# Side-chain choices in a nanobody against a YwqK family antitoxin

The target was a YwqK family antitoxin from a toxin-antitoxin system of Gammaproteobacteria, and the sequence used may represent one domain of the protein.

Target sequence: MSKDDNKSGLHTEYLDNGMRMESNYKDGMKHGREIYWYANGQQASEGSYEDNMLEGTLTYWYENGLKASEGFYKDNKLEGTLRAWNEEGQIESEQDYKNALLNGKSIFYENGVKTKEYVLKDGNIEGKIND

The site lay mostly on β-strands, with contributions from several loops, and it mixed aromatic and aliphatic side chains with acidic ones. The binder was a nanobody of 123 residues.

Starting binder sequence: EVQLVESGGGLVQPGGSLRLSCAASGFNIFPKYMSWVRQAPGKGLEWIGTIVGIGNTEYNPSLKSLVTISRDNSKNTLYLQMNSLRAEDTATYYCAASTNGAVLIFGLSLAYWGQGTTVTVSS

Backbone model:
């Protein structure tokens, strides 16, 4: 991503593997919505930037169109719950973040069934949740 | 069928640079959390960093100034660039693919690991 290339507005880039990117710029910086597409036409990711910094919801999909992960960013840092799914659409994890660090619960699933739960503070495991 | 193969390791002098590669087959790396992890002789695993999708990269704060993670989606390959190498950077380096970014904390999210490539900083 270049700075001060006089880029502004929507730009489209085609990648060697057949993927396509649409990104918005303001004064050479990413600003606004950005979408990636797989070669098969499925949306691969969608997010937003404010002056080169991720802001808001960032979603990734598999080539089959199912969600792979989804999280929220504020000032380029994960905030809130990051969810991830397998290629069959089953939830695999829900992990709470604050200021880009694991903080709160981390819940894991196998074949859609909750198997483990941890509590973390500032990226460190504090213990198993008993409630 | 699903494989991660690291390469590019070897002997390097202190202060030198090295670029490691991790070639993935059997799945697309774009939507996966791709991580680099290392293990120095006699030590536990140390997380280096994790990248997903459009280059949203998180680094171990103690290593952030020394390393850069990147990928080439057309080759389905992950890279680790290491600079200003020191003797303590001697380790086996692994790549891993998972559905979330917490690859070492829980172990449960790691679906696939490579065989590792050895870097020796010495002599």
């Amino acid at each position: 991503m270049s700075k001060d290339d006089n880029k502004s507005g929507l730009h489209t880039e085609y990648l060697d593997n057949g993927m396509r990117m649409e990104s918005n710029y303001k004064d050479g910086m990413k600003h606004g919505r950005e979408i990636y597409w797989y070669a098969n036409g499925q949306q691969a990711s969608e997010g937003s930037y404010e002056d080169n910094m991720l802001e808001g919801t960032l979603t990734y999909w598999y080539e089959n169109g199912l969600k792979a992960s989804e999280g929220f960013y504020k000032d380029n840092k994960l905030e809130g719950t990051l969810r991830a799914w397998n290629e069959e659409g089953q939830i695999e994890s829900e992990q709470d973040y604050k200021n880009a660090l694991l903080n709160g619960k981390s819940i894991f699933y196998e074949n859609g069934v909750k198997t483990k739960e941890y509590v973390l503070k500032d990226g460190n495991i504090e213990g198993k949740i008993n409630d | 069928e699903v494989q991660l193969v690291e390469s590019g390791g070897g002997l390097v002098q202190p202060g030198g640079s090295l670029r490691l590669s991790c070639a993935a087959s059997g799945f697309n790396i774009f939507p996966k959390y791709m991580s680099w992890v290392r293990q120095a002789p006699g030590k536990g695993l140390e997380w280096i960093g994790t990248i997903v999708g459009i280059g949203n990269t998180e680094y171990n704060p103690s290593l952030k100034s020394l390393v850069t993670i990147s990928r080439d989606n057309s080759k389905n390959t992950l890279y680790l660039q290491m600079n200003s190498l020191r003797a303590e950077d001697t380790a086996t380096y692994y790549c891993a693919a998972s559905t979330n970014g917490a690859v070492l904390i829980f172990g449960l999210s790691l679906a696939y690991w490579g065989q590792g490539t050895t870097v020796t900083v010495s002599s």

Residues were numbered sequentially along each chain, without an antibody numbering scheme. All structures and all effects of mutations were inferred from computer predictions, and none was measured.

In the starting model, the binder's CDR1 loop lay against target residues including Y36, Y60, Y62 and E87. CDR2 also met the target's Y36 and Y60, while CDR3 reached a patch around target F108, Y118 and L120. Each mutant was made from the running best and compared with it.

## 1. K32R+G53I

Computed against the starting design, K32R+G53I came out strongly negative for binding. Binder K32 in CDR1 had formed a salt bridge with target E87, and binder G53 in CDR2 had grazed target Y60. The mutant could not be placed reliably on the target, so its contacts were unknown. Arginine preserves the positive charge, whereas isoleucine adds bulk and restricts the backbone. That made G53I the likelier cause on chemical grounds, although neither mutation was tested alone.

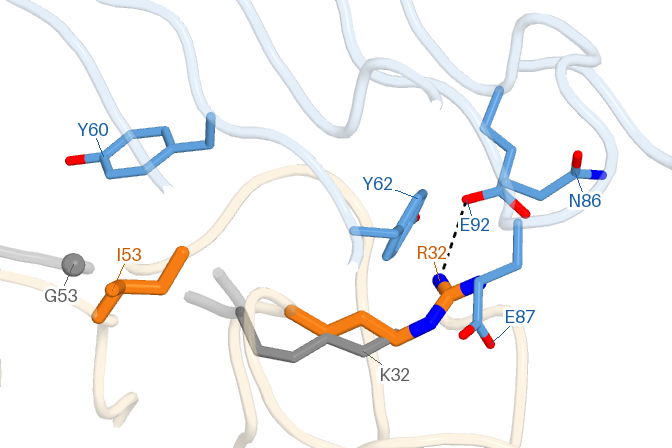
K32R+G53I near target Y60, Y62 and E87, with old side chains in gray, new ones in orange and target residues in blue. Here and below, any dashes link polar atoms that lie close in one sampled model; some don't hold up in repeat predictions, and the text doesn't count them.

## 2. K32Y

With K32Y in place, affinity for the target was predicted to increase. The binder's salt bridge to target E87 became a hydrogen bond, and the new ring rested against target Y62. Tyrosine probably suited this spot because it could serve an aromatic neighbor and an acidic one at once.

Elsewhere, binder I54 gained a backbone hydrogen bond to target Y60 and binder T99 met target N86, while binder S74 and N100 lost their packing with target N17 and Q95, respectively. K32Y was carried forward into the running best.

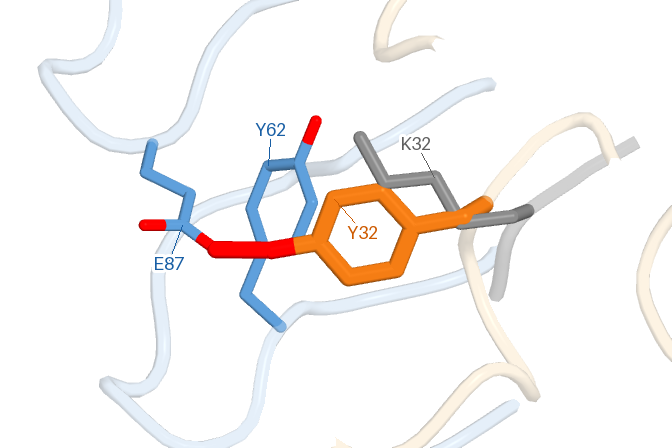
K32Y beside target Y62 and E87.

## 3. N28V+G53M

With N28V+G53M, the binder was expected to bind less tightly. In the running best, binder N28 in CDR1 lay against target Y38; valine instead touched target E63, offering a nonpolar group to an acidic residue. Methionine at binder position 53 reached target Y36, where glycine had only brushed target Y60. Binder L108 also gained a contact with target F108, and binder T99 lost target N86. The added packing brought no net benefit, but the cost could not be assigned to either mutation.

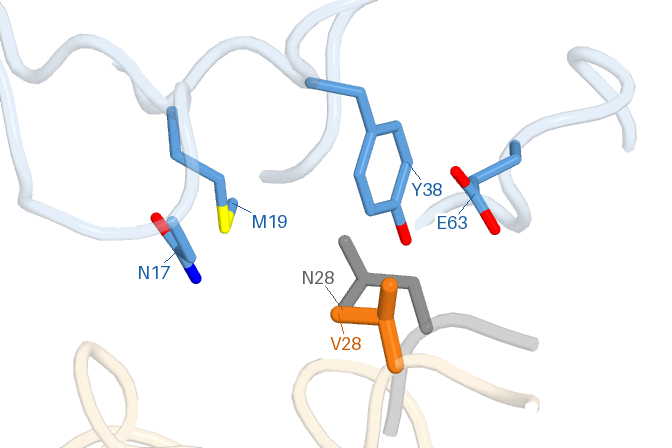
The N28V mutation among target N17, M19, Y38 and E63.

## 4. N56Y

For N56Y, the predicted effect on binding was roughly neutral. Binder N56 in CDR2 had made only glancing contact with target Y73. The larger tyrosine lay against target L54 and N76 and hydrogen-bonded to the backbone of N76. Other contacts came and went: binder G53 gained a backbone hydrogen bond to target Y60, for example, while binder P31 parted from target Y62. Gains and losses may have cancelled, and the mutation was not kept.

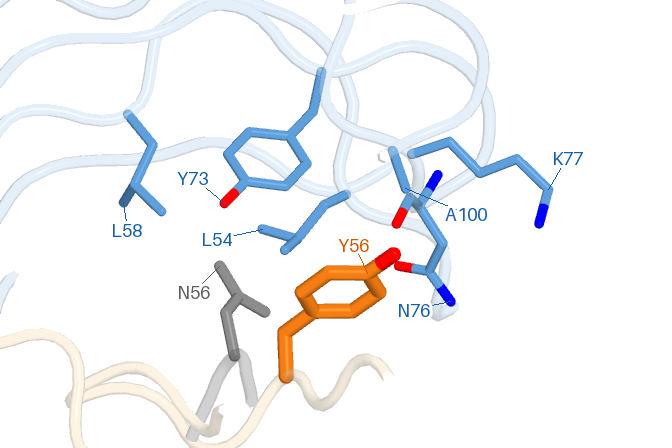
N56Y with target residues including L54, Y73 and N76.

## 5. Y33N

Next came Y33N, which hurt predicted binding. Binder Y33 in CDR1 had skimmed target S69, L82 and A84, whereas the shorter asparagine made no consistent contact with the target. Even light contact with this small, partly nonpolar patch may have been useful, or the ring may have helped to support the binder's own loops.

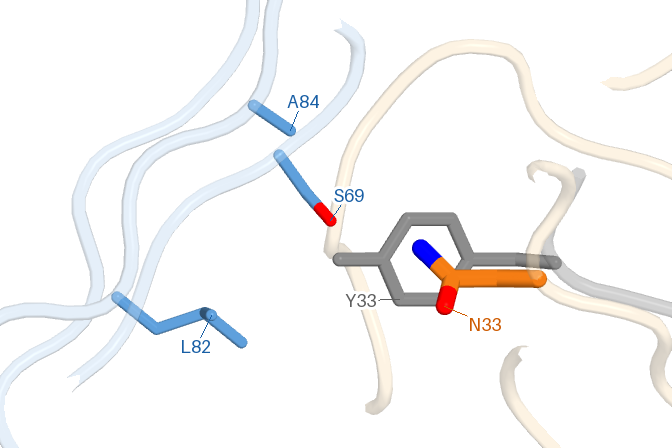
Y33N near target S69, L82 and A84.

## 6. Y32G

Compared with the running best, Y32G was computed to be much worse for binding. Glycine removed both the ring that met target Y62 and the hydroxyl available to target E87, and no dependable model of the complex emerged. Losing these interactions, perhaps together with a more flexible CDR1 backbone, was a plausible explanation.

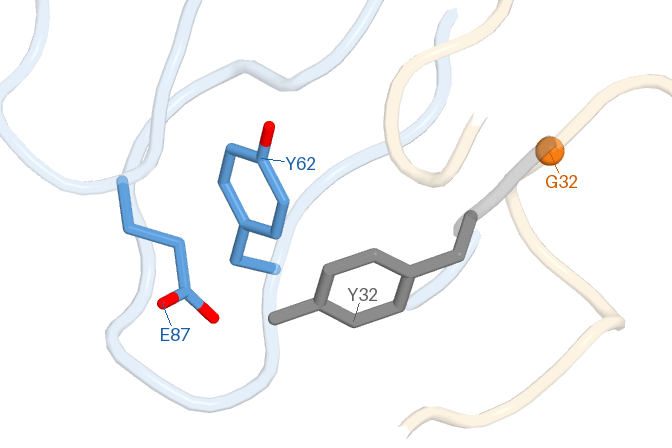
Y32G beside target Y62 and E87.

## 7. P31V

After P31V, affinity was predicted to decrease. Binder P31 in CDR1 had rested on target Y62. Valine touched target Y60, Y62 and A68, but the binder shifted on the target. Although binder L110 gained a contact with target F108, binder Y32 lost its hydrogen bond to target E87, and binder T99 and A102 lost packing contacts. Proline's rigid backbone may have held CDR1 in a shape that suited its neighbors, a role that extra local contact could not replace.

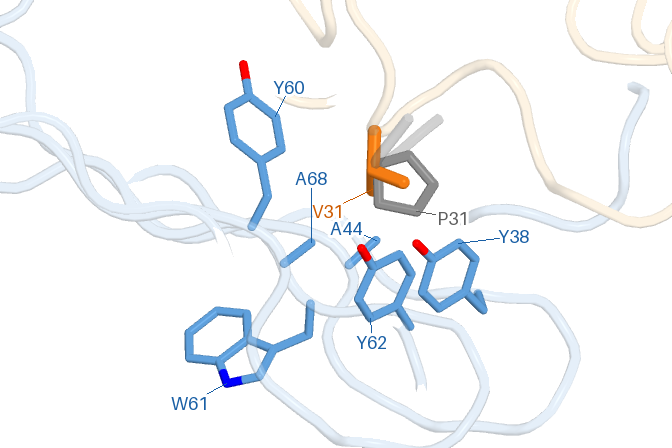
P31V with target residues including Y60, Y62 and A68.

## 8. F30V

With F30V, a looser hold on the target was expected. Binder F30 in CDR1 had spanned target M19, Y36, A44, S45 and Y60, and valine retained only M19 and Y60. Both side chains are hydrophobic, so the comparison suggested that this patch also needed the reach and flat surface of a phenyl ring.

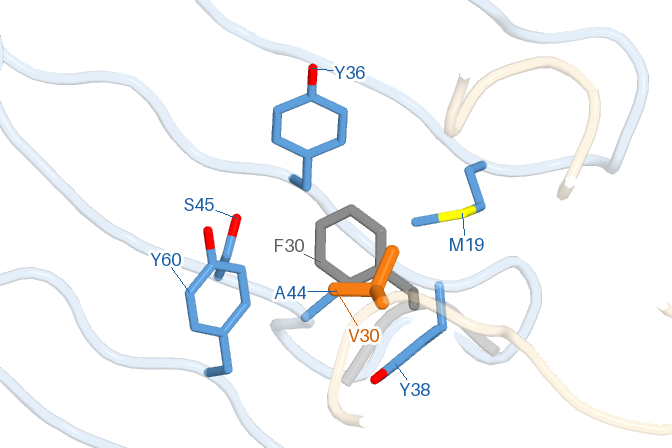
F30V among target M19, Y36, Y38, A44, S45 and Y60.

## 9. N28K

The modelled effect of N28K on binding was highly unfavorable. Binder N28 had leaned on target Y38, and the lysine mutant had no trustworthy placement. A positive charge might have seemed a good match for nearby target E63, but charge alone was a poor guide here. The contacts did not explain the size of the loss.

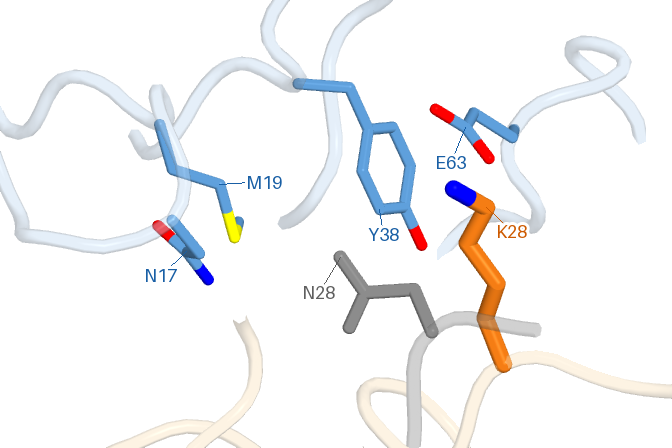
N28K near target N17, M19, Y38 and E63.

## 10. P31I+F106L

The pair P31I+F106L hurt predicted binding severely. Isoleucine at binder position 31 added target Y60 to the Y62 contact that proline had made. However, binder Y32 lost both target Y62 and E87, and binder F30 lost target A44. In CDR3, binder F106 had covered target S106, F108, Y118 and L120; leucine kept only F108 and Y118, while binder N100 gained target Q95. The disturbance around binder Y32 resembled that seen with P31V and again suggested a structural role for proline, though the share due to F106L remained unknown.

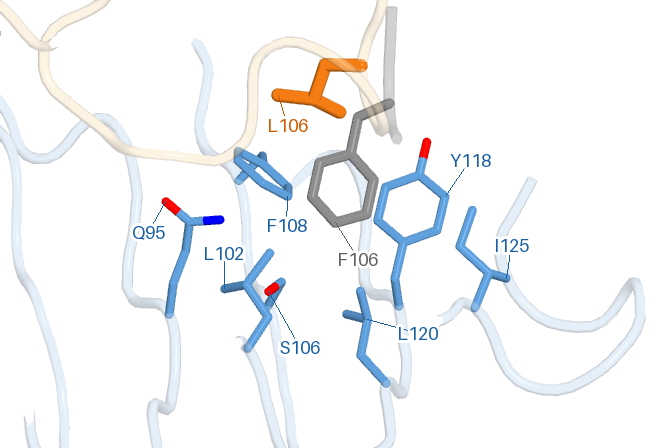
The F106L mutation with target residues including S106, F108, Y118 and L120.

## 11. P31H+F106L

Set against the running best, P31H+F106L gave a strongly negative prediction for binding. No reliable arrangement showed what became of binder P31's contact with target Y62, or binder F106's contacts around target F108. Histidine is larger and more polar than proline and lacks its backbone constraint. Since this mutant and the previous one both replaced the proline, they did not establish that position 106 required phenylalanine.

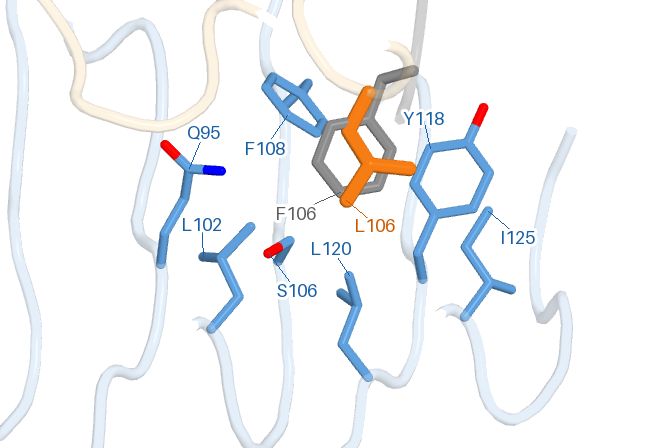
F106L, one mutation of this pair, near target F108, Y118 and L120.

## 12. N28K+Y33Q

In the case of N28K+Y33Q, affinity was expected to fall sharply. Binder N28 had met target Y38, and binder Y33 had lightly touched target S69, L82 and A84. The mutant's position was too uncertain for new contacts to be read. N28K alone had already caused a large predicted loss, so little could be learned about glutamine at position 33.

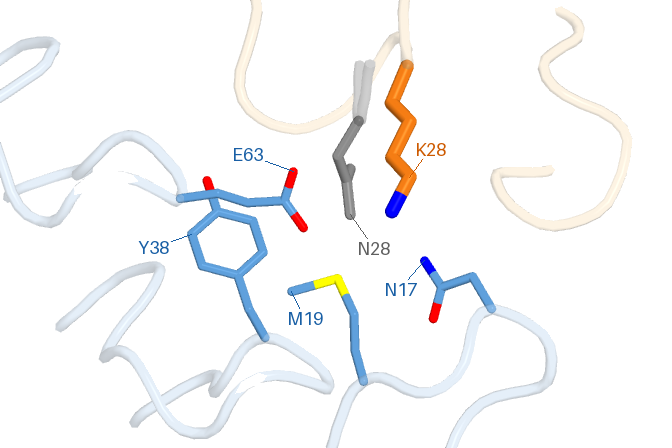
N28K, one mutation of this pair, among target N17, M19, Y38 and E63.

## 13. Y32E

With Y32E, the binder was expected to bind far less tightly. The complex could not be modelled with confidence. Glutamate lacked the ring that binder Y32 had laid against target Y62, and it would have brought a negative charge close to target E87. Repulsion was a reasonable inference, consistent with lysine having formed a salt bridge here and tyrosine a hydrogen bond.

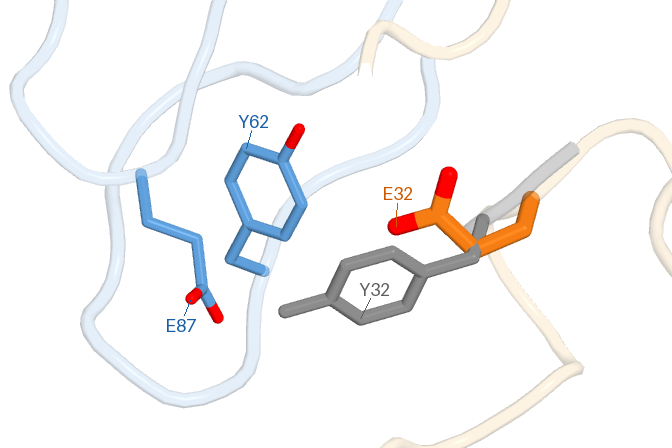
Y32E beside target Y62 and E87.

## 14. F30Y+E58R

For F30Y+E58R, the computed effect on binding was very unfavorable. Binder F30 had occupied the patch around target M19, Y36 and Y60, and binder E58 in CDR2 had hydrogen-bonded to target Y97. The mutant yielded no credible bound structure. An added hydroxyl may have been hard to accommodate at position 30, or the charge reversal at position 58 may have disrupted its hydrogen bond. The two effects could not be separated.

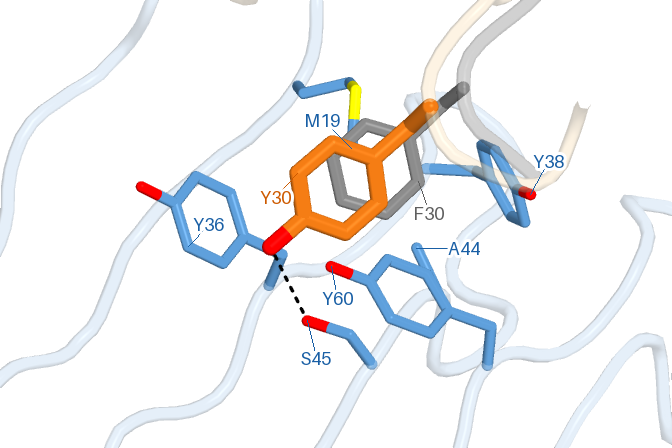
The F30Y mutation among target M19, Y36, Y38, A44, S45 and Y60.

## 15. I105M+F106G

Next came I105M+F106G, which helped predicted binding. Previously, binder I105 in CDR3 had touched target I125, while binder F106 covered target S106, F108, Y118 and L120. Now binder M105 lay across target F108, Y118 and L120 and made a backbone hydrogen bond to Y118. Binder G106 only grazed target F108, E110 and K116, and binder T99 lost its contact with target N86.

The job of covering the hydrophobic patch had thus passed to the neighboring residue. Glycine may have supplied the room and backbone freedom for the flexible methionine to settle there, although neither mutation was tested alone. Both joined K32Y in the running best.

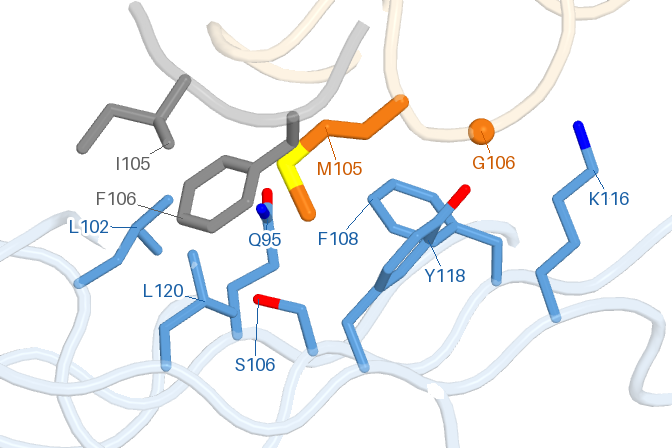
I105M+F106G near target F108, Y118 and L120, with the old binder superimposed on the new pose.

## 16. G107W

Computed against the new running best, G107W was negative for binding. Binder G107 in CDR3 had brushed target K116, and tryptophan found no lasting partner on the target despite its size. Elsewhere, binder Y33 gained packing with target L82, while binder N28 lost target Y38. The contacts gave no clear cause, though the loop may have needed glycine's flexibility. The mutation was not kept.

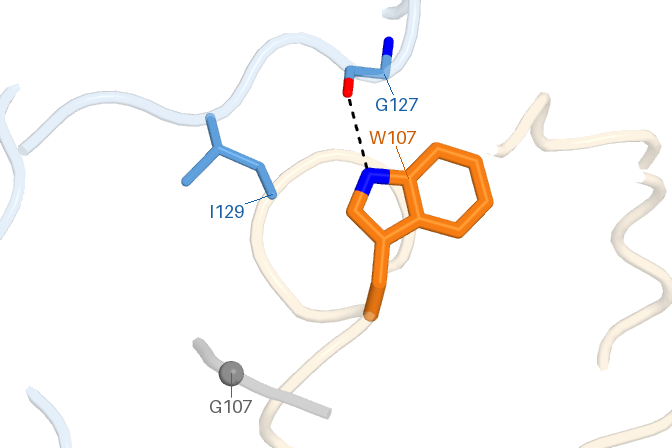
G107W with target G127 and I129, the old binder superimposed on the new pose.

## The overall best and what the predictions favored

The overall best carried K32Y+I105M+F106G. Its predicted binding was far better than that of the starting design, and its interface was modelled with moderate confidence.

Final binder sequence: EVQLVESGGGLVQPGGSLRLSCAASGFNIFPYYMSWVRQAPGKGLEWIGTIVGIGNTEYNPSLKSLVTISRDNSKNTLYLQMNSLRAEDTATYYCAASTNGAVLMGGLSLAYWGQGTTVTVSS

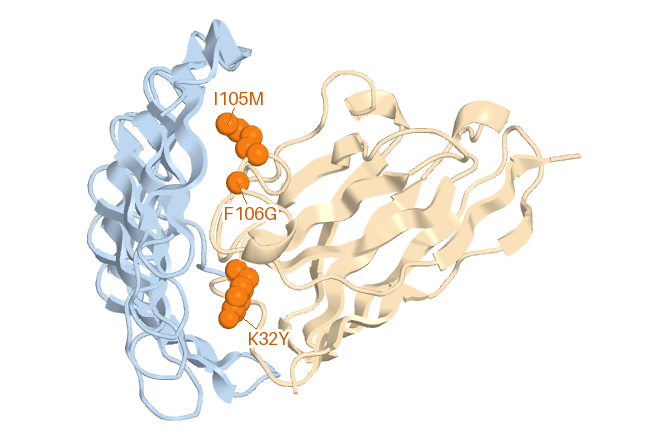
The whole final complex, with the target in pale blue, the binder in pale orange and side chains that differ from the start as orange spheres.

The predictions favored an aromatic, well-supported CDR1. Binder position 30 did best with phenylalanine across the patch around target M19, Y36 and Y60, position 31 with proline against target Y62, and position 32 with tyrosine engaging both target Y62 and E87. The small, polar N28 and the aromatic Y33 of the binder were also worth retaining.

In CDR3, the favored combination was methionine at 105, covering target F108, Y118 and L120, followed by glycines at 106 and 107. Binder V52 and I54 near target Y60, T99 at target E92 and L110 at target F108 supplied further contacts, as did framework N73 and S74, but no alternatives were tested at those positions.

The predictions argued against glycine or an acidic side chain at binder position 32, lysine at 28, smaller replacements for the rings at 30 and 33, loss of the proline at 31, and tryptophan at 107. Bulk at position 53 was also suspect, although it appeared only in double mutants. Added contacts, as at positions 31 and 56, brought no predicted benefit when existing ones were lost along the way.